The target was large ribosomal subunit protein bL17.

Target sequence: MRHSNSKRKFGRVKNQRRALMSSLALSLIVRGKIKTSEPKAKELRPFIEKLITNAKKGNPATRRLIISKLSNRSPEVKKLFEVIAPKYKDRNGGYTRLLKLGARKSDGAKMAVIEFV

Starting minibinder sequence: DSVELRINVDGDKLYLEIDMESKVFEQTLKYTINIKGLSDEEIIEKVKKKIREVIESLEEYIKNLNEEQRKHVERLIELLKKLLQ

Backbone model:
């Protein structure tokens, strides 16, 4: 007997996490640094860095992928290609850094700043 | 507080990863260096040049940090400088 309910639940969690990552990535692109929970920042890092690496390639297939990953937000995609990615043409990775801020007093959530370097 | 240097050579390319982690800071840097025709001494100097660039970047960054954060990142800078020796 298969647990098809588990597969559906996992698929829905994956989609919600992708929407969260897209939203956080858009905020990071606009602001250059954002404050969020440490777990979210650690998950965002590989996501945004892969987008930057793909943006550096500049071919049409990678452009379409990035547009899709960023929810068709043309201004943020343009900034990624024209402002952010060119800063890192001489590097193969490590475009962000994470500054750990410790627990927030209100609820104890571990907070961090993620920013472009 | 730790600095980890990972080097992998594949053909004419050297892949350099510099992984820095502390209580308050994380950054991982990845480089590909073309080593075709280079002597061992030339390869080592190219790796050291990348490490110097990281140190310079961190020295600028610490100007934006509070005292506790700065102390931890300065320790990472110290560890990086030991790799140049």
């Amino acid at each position: 007997m298969r647990h098809s309910n588990s597969k559906r639940k996992f698929g829905r969690v994956k989609n919600q996490r992708r929407a969260l990552m897209s939203s956080l990535a858009l905020s990071l692109i606009v602001r250059g640094k954002i404050k969020t929970s440490e777990p979210k920042a650690k998950e965002l890092r590989p996501f945004i860095e892969k987008l930057i690496t793909n943006a550096k390639k500049g071919n049409p297939a990678t452009r379409r992928l990035i547009i899709s990953k960023l929810s068709n937000r043309s201004p943020e995609v343009k900034k990624l290609f024209e402002v952010i990615a060119p800063k890192y043409k001489d590097r193969n990775g490590g475009y962000t850094r994470l500054l750990k801020l410790g627990a927030r007093k209100s609820d104890g959530a571990k907070m961090a700043v993620i920013e472009f370097v | 507080d730790s600095v980890e240097l990972r080097i992998n050579v594949d053909g004419d390319k050297l892949y350099l990863e510099i992984d820095m982690e502390s209580k308050v800071f994380e950054q991982t840097l990845k480089y590909t260096i073309n080593i075709k025709g280079l002597s061992d001494e030339e390869i080592i100097e190219k790796v050291k040049k990348k490490i110097r660039e990281v140190i310079e970047s961190l020295e600028e960054y610490i100007k934006n940090l509070n005292e506790e954060q700065r102390k931890h990142v300065e320790r990472l800078i110290e560890l990086l400088k030991k790799l140049l020796q």

All structures and binding outcomes described here were computed, and none was measured.

## Phe25 to Tyr

The Phe25 to Tyr mutant was predicted to bind more tightly than the starting binder, and it became the parent sequence. Both rings, on the binder's third strand, lay against target Arg97, while binder Gln27 gained a hydrogen bond to the backbone of target Gly94. The benefit may therefore have been partly indirect.

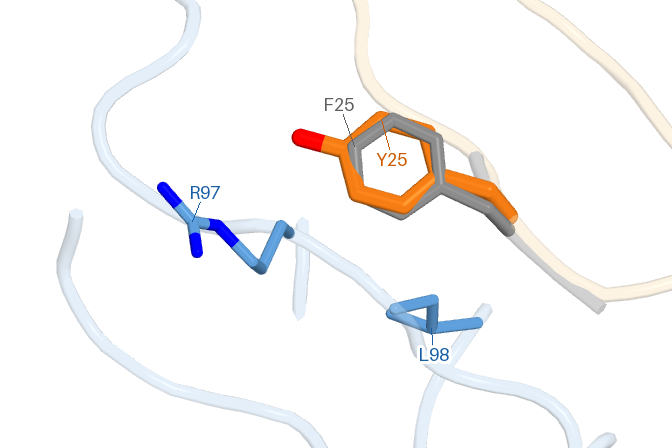
Phe25 to Tyr beside target Arg97 and Leu98, with the old side chain gray, the new one orange and target residues blue. The close-ups each come from a single predicted structure, whose polar contacts are dashed; the discussion ignores those that don't recur across predictions.

## Lys23 to Phe, Leu29 to Phe, Lys50 to Ser

Computed affinity following Lys23 to Phe, Leu29 to Phe and Lys50 to Ser turned out far lower than the parent's. Binder positions 23 and 50 had little or no target contact. On the third strand, Phe29 kept leucine's contact with target Arg91 but not with Gly94, and binder Gln27 lost its hydrogen bond. The ring may have fitted poorly, although it was not tested alone.

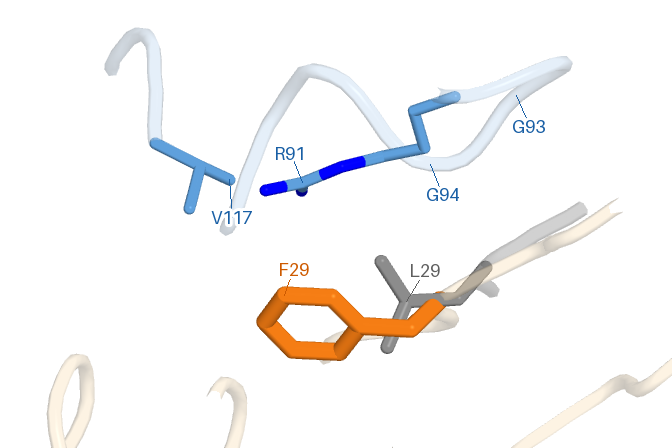
Leu29 to Phe near target Arg91, Gly93, Gly94 and Val117.

## Gln27 to Ser, Lys50 to Arg, Ser57 to Phe

Together, Gln27 to Ser, Lys50 to Arg and Ser57 to Phe were predicted to weaken binding. The shorter Ser27 rested against target Arg97 instead of bonding to Gly94, and binder Thr28 and Leu29 also lost their hold on that glycine. Arg50 and Phe57, on the binder's first helix, only grazed the target. A loosened strand was a plausible cause.

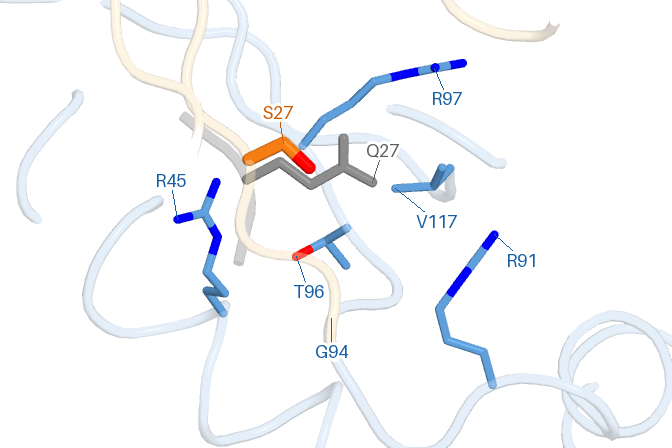
Gln27 to Ser near target Gly94, Thr96 and Arg97.

## Glu26 to Ala, Gln27 to Glu, Leu65 to Arg

The mutant combining Glu26 to Ala, Gln27 to Glu and Leu65 to Arg was expected to bind far worse, and it could not be placed reliably on the target. In the parent, Glu26 formed salt bridges with target Lys42, Arg45 and Lys100, Gln27 bonded to target Gly94, and Leu65 lay against target Leu99. Alanine could not pair with that basic cluster, though its share of the loss remained unknown.

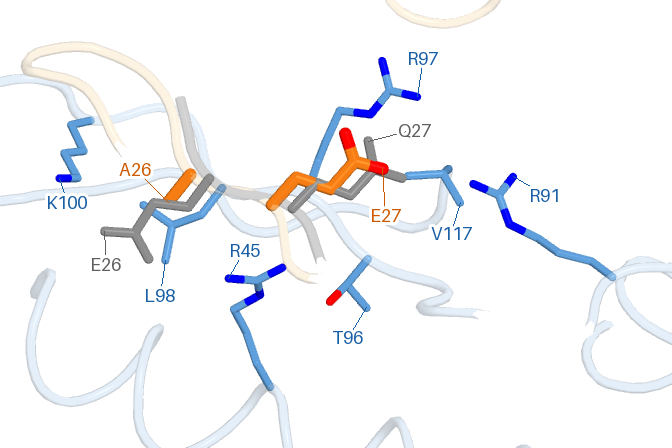
Glu26 to Ala and Gln27 to Glu, shown with target Arg45, Arg97, Leu98 and Lys100.

## Thr32 to Ile

By prediction, Thr32 to Ile made the binder neither tighter nor looser, and it was not retained. This third-strand residue kept its backbone hydrogen bond to target Asn92 while trading a side-chain hydrogen bond for packing, apparently an even exchange.

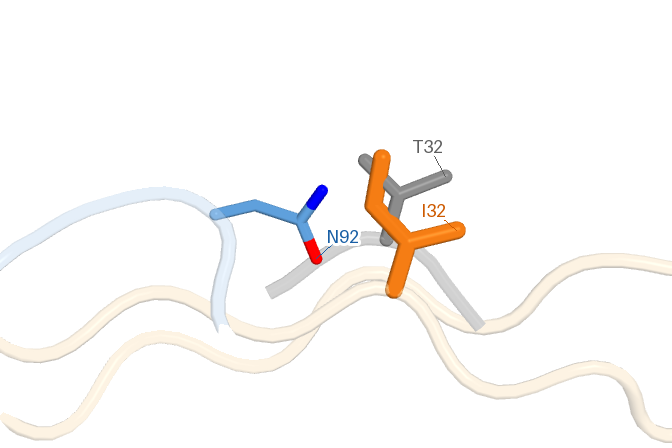
Thr32 to Ile beside target Asn92.

## Gln27 to Thr, Leu29 to Lys, Tyr61 to Glu

For the binder carrying Gln27 to Thr, Leu29 to Lys and Tyr61 to Glu, modelled association was strongly disfavored relative to the parent sequence. Thr27 and Lys29 bonded to the target backbone at Thr96 and Gly94, respectively, and Glu61 paired with target Arg97. However, binder positions 29 and 31 lost their packing against target Arg91, binder Lys30 lost a backbone bond to target Asn92, and the Tyr61 bond to target Glu115 disappeared. The new polar contacts evidently did not compensate.

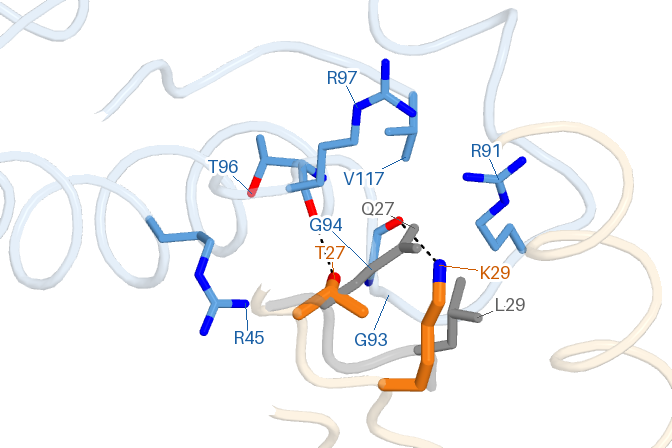
Gln27 to Thr and Leu29 to Lys near target Arg91, Gly94, Thr96 and Arg97.

## Gln27 to Gly

The Gln27 to Gly mutant was predicted to bind about as tightly as the parent sequence, which was kept. Binder positions 27, 28 and 29 all lost contacts with target Gly94. A new backbone hydrogen bond from binder Tyr31 to target Asn92, and packing of binder Tyr61 against target Glu115, may have offset this.

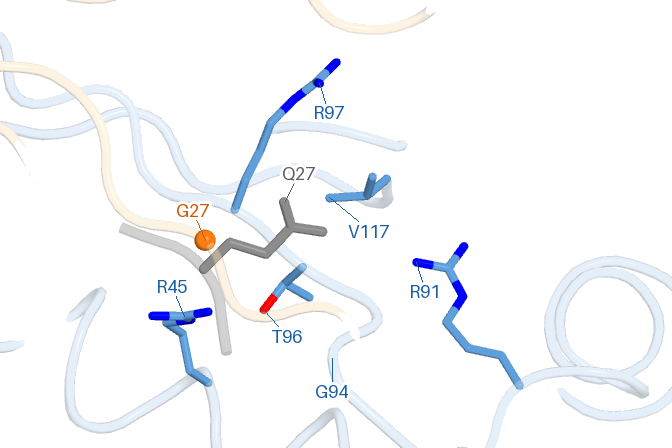
Gln27 to Gly near target Arg45, Gly94, Thr96 and Arg97.

## Lys30 to Asn

Predicted affinity following Lys30 to Asn was lower. The residue kept its backbone bonds to target Asn92 and Gly93 but no longer packed against Asn92. Binder Gln27, Thr28 and Thr32 also lost hydrogen bonds to the same target loop, suggesting a disturbance along the strand.

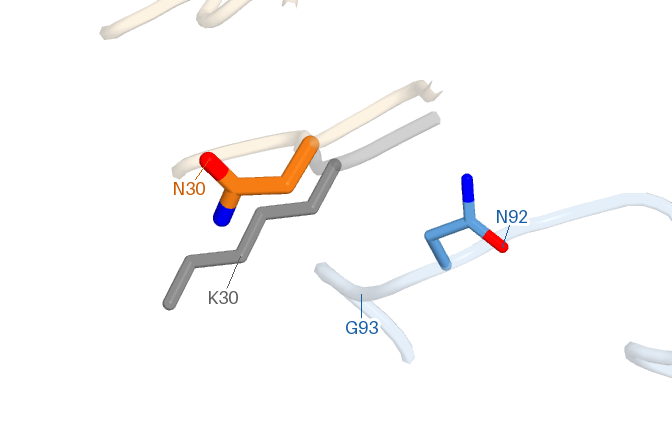
Lys30 to Asn beside target Asn92 and Gly93.

## Asn64 to Arg

In the calculations, Asn64 to Arg strengthened binding, and the mutant became the parent sequence. Asn64, on the first helix, had made no lasting target contact. The longer, positively charged arginine reached target Glu115 to form a salt bridge. That apparently outweighed both its proximity to the like charges of target Lys33 and Arg97 and the loss of binder Tyr61's hydrogen bond to Glu115.

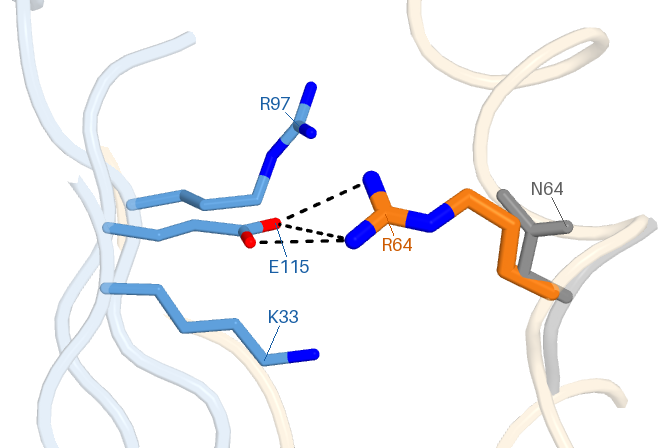
Asn64 to Arg among target Lys33, Arg97 and Glu115.

## Ser57 to Asp

Ser57 to Asp left the modelled binding neither tighter nor looser, so the parent stood. Serine, on the first helix, had only brushed target Arg97, whereas aspartate formed a salt bridge with it. The cost of stripping water from the charges may have cancelled the gain.

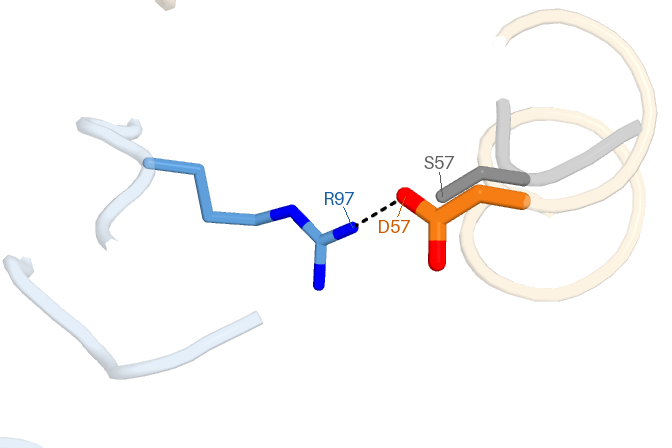
Ser57 to Asp beside target Arg97.

## Lys30 to His

For the binder carrying Lys30 to His, computed association was less favorable than for the parent. Histidine preserved both the backbone bonds and the packing with target Asn92 and Gly93, so the contacts did not explain the decline.

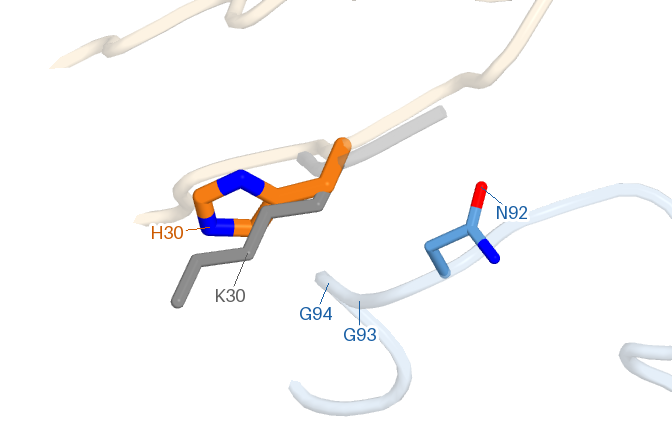
Lys30 to His beside target Asn92, Gly93 and Gly94.

## Thr32 to Asn

The Thr32 to Asn mutant was expected to bind about as tightly as the parent sequence and was set aside. Like isoleucine, asparagine kept the backbone bond to target Asn92 and replaced the side-chain bond with packing. Binder Leu29 lost contact with target Gly94 at no evident cost.

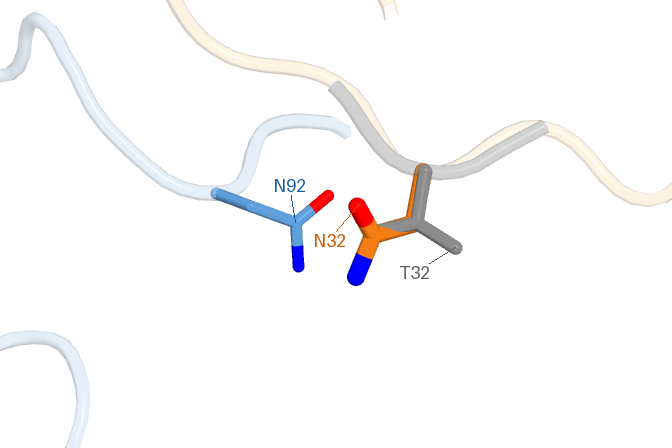
Thr32 to Asn beside target Asn92.

## Lys23 to Tyr

Computed affinity following Lys23 to Tyr was essentially unchanged, and the parent was kept. Either side chain at this loop position scarcely reached target Lys100, consistent with a peripheral role.

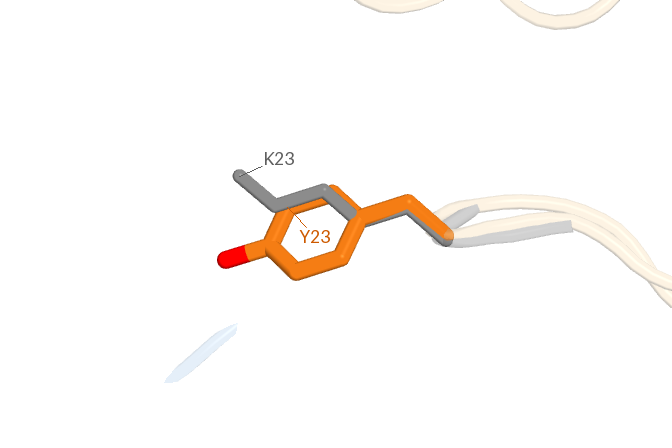
Lys23 to Tyr, with no target residue close enough to be drawn.

## Glu21 to Asn, Thr32 to Ile, Ser57 to Asp

The combination of Glu21 to Asn, Thr32 to Ile and Ser57 to Asp was predicted to strengthen binding, and all three entered the parent sequence. Position 21, on the second strand, gave up its salt bridge to target Lys100. Ile32 lay against target Asn92, and Asp57 paired this time with target Arg91. These two replacements had each been neutral alone and Asn21 was never isolated, so none could be credited individually.

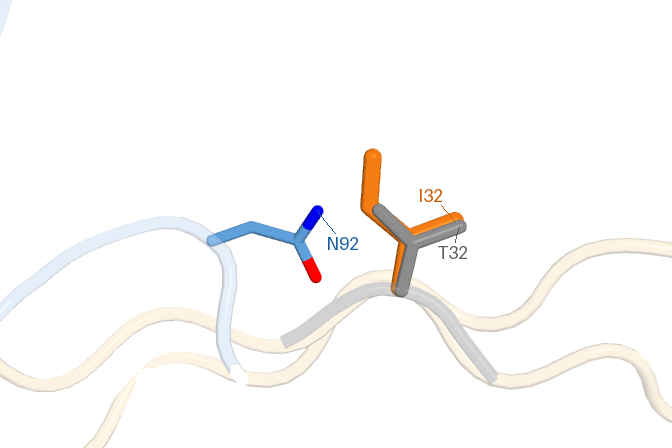
Thr32 to Ile in the triple mutant, beside target Asn92.

## Lys50 to Arg

Lys50 to Arg made the binder neither tighter nor looser in the prediction and was not adopted. From this site on the first helix, both side chains merely skimmed target Asp90, forming no salt bridge despite their complementary charge.

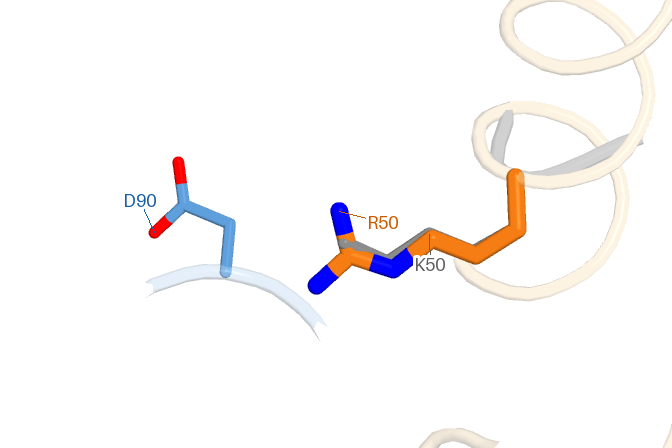
Lys50 to Arg near target Asp90.

## Gln27 to Gly in a later parent

When Gln27 to Gly was introduced into the updated parent sequence, predicted association was disfavored. Binder positions 27 and 28 again lost their hydrogen bonds to target Gly94. This time binder Tyr31 gained no bond to target Asn92, and binder Ile32 lost its own. That difference may explain why a previously tolerated replacement became costly, despite new contacts elsewhere.

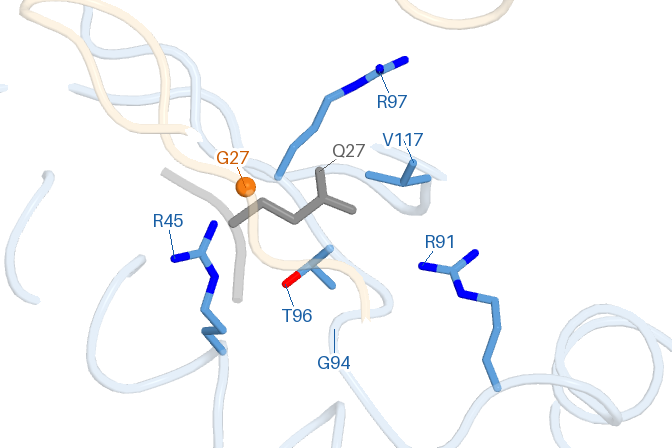
Gln27 to Gly near target Arg91, Gly94, Thr96 and Arg97.

## Arg64 to Gly

The Arg64 to Gly mutant was predicted to bind less tightly than the parent sequence. The salt bridge to target Glu115 vanished, as did a hydrogen bond that binder Tyr25 had by then formed with target Arg97. Binder Tyr61 regained its bond to Glu115, apparently an insufficient substitute. Glycine may also have destabilized the helix.

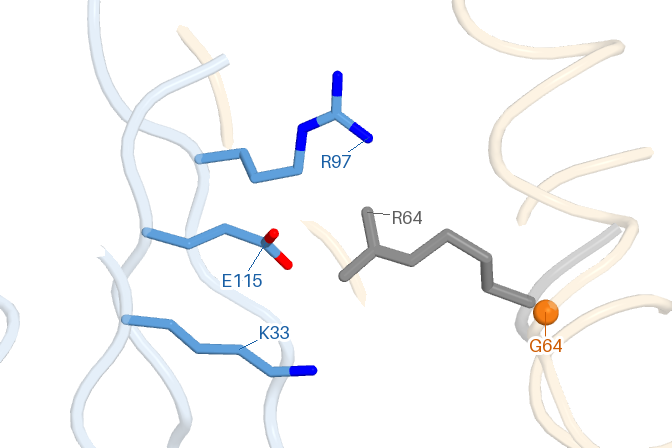
Arg64 to Gly among target Lys33, Arg97 and Glu115.

## Leu65 to Gln

Modelled affinity following Leu65 to Gln turned out lower. Leucine, in a binder loop, had made a hydrophobic contact with target Leu99 that the polar glutamine hardly maintained. The neighboring binder Arg64 also lost its salt bridge to target Glu115, suggesting that leucine had helped to position it.

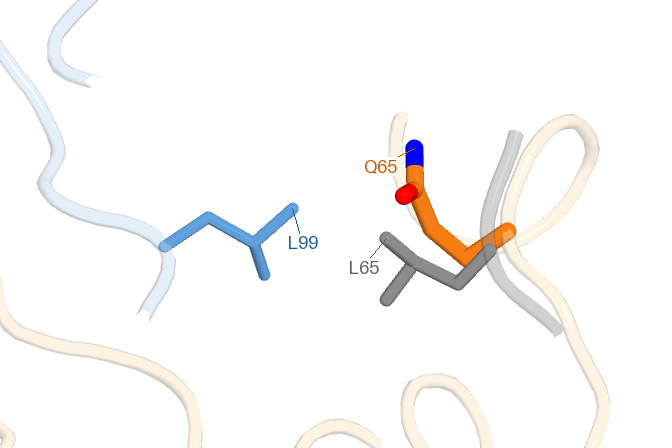
Leu65 to Gln beside target Leu99.

## The final design and the target's preferences

The best design carried Glu21 to Asn, Phe25 to Tyr, Thr32 to Ile, Ser57 to Asp and Asn64 to Arg. It was predicted to bind far better than the starting binder, with a confidently modelled interface.

Final sequence: DSVELRINVDGDKLYLEIDMNSKVYEQTLKYIINIKGLSDEEIIEKVKKKIREVIEDLEEYIKRLNEEQRKHVERLIELLKKLLQ

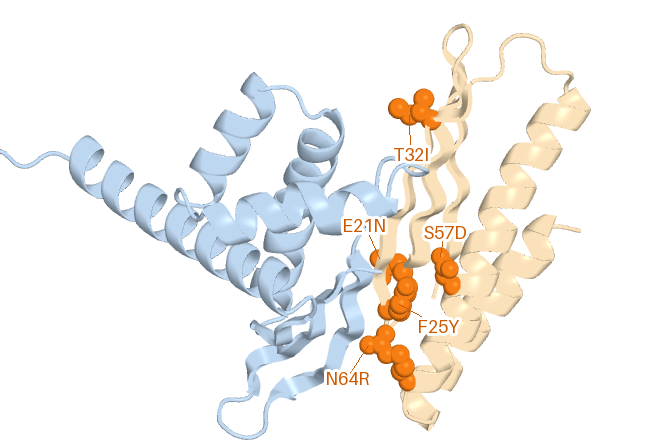
The final complex, with the target pale blue, the binder pale orange and side chains that differ from the start as orange spheres.

The predictions favored a binder whose third strand and preceding loop formed backbone hydrogen bonds with target Asn92, Gly93, Gly94, Leu98 and Lys100. Along that strand, the preferred side chains were tyrosine at 25 against target Arg97, glutamine at 27 reaching the target backbone, and lysine rather than asparagine or histidine at 30. The best design also kept acidic Glu26 facing the target's basic cluster, aliphatic Leu29 against target Arg91 and Gly94, and aromatic Tyr61 against target Arg97, although these three were replaced only in combinations.

Beyond the strand, the predictions favored arginine at binder position 64 to reach target Glu115, and hydrophobic leucine at 65 against target Leu99. Binder positions 23, 32, 50 and 57 tolerated the single replacements tried. The computed outcomes argued against removing the side chain at 64, or at 27 in the final background, against a polar residue at 65, and against adding polar contacts at the expense of the strand's packing and backbone pairing.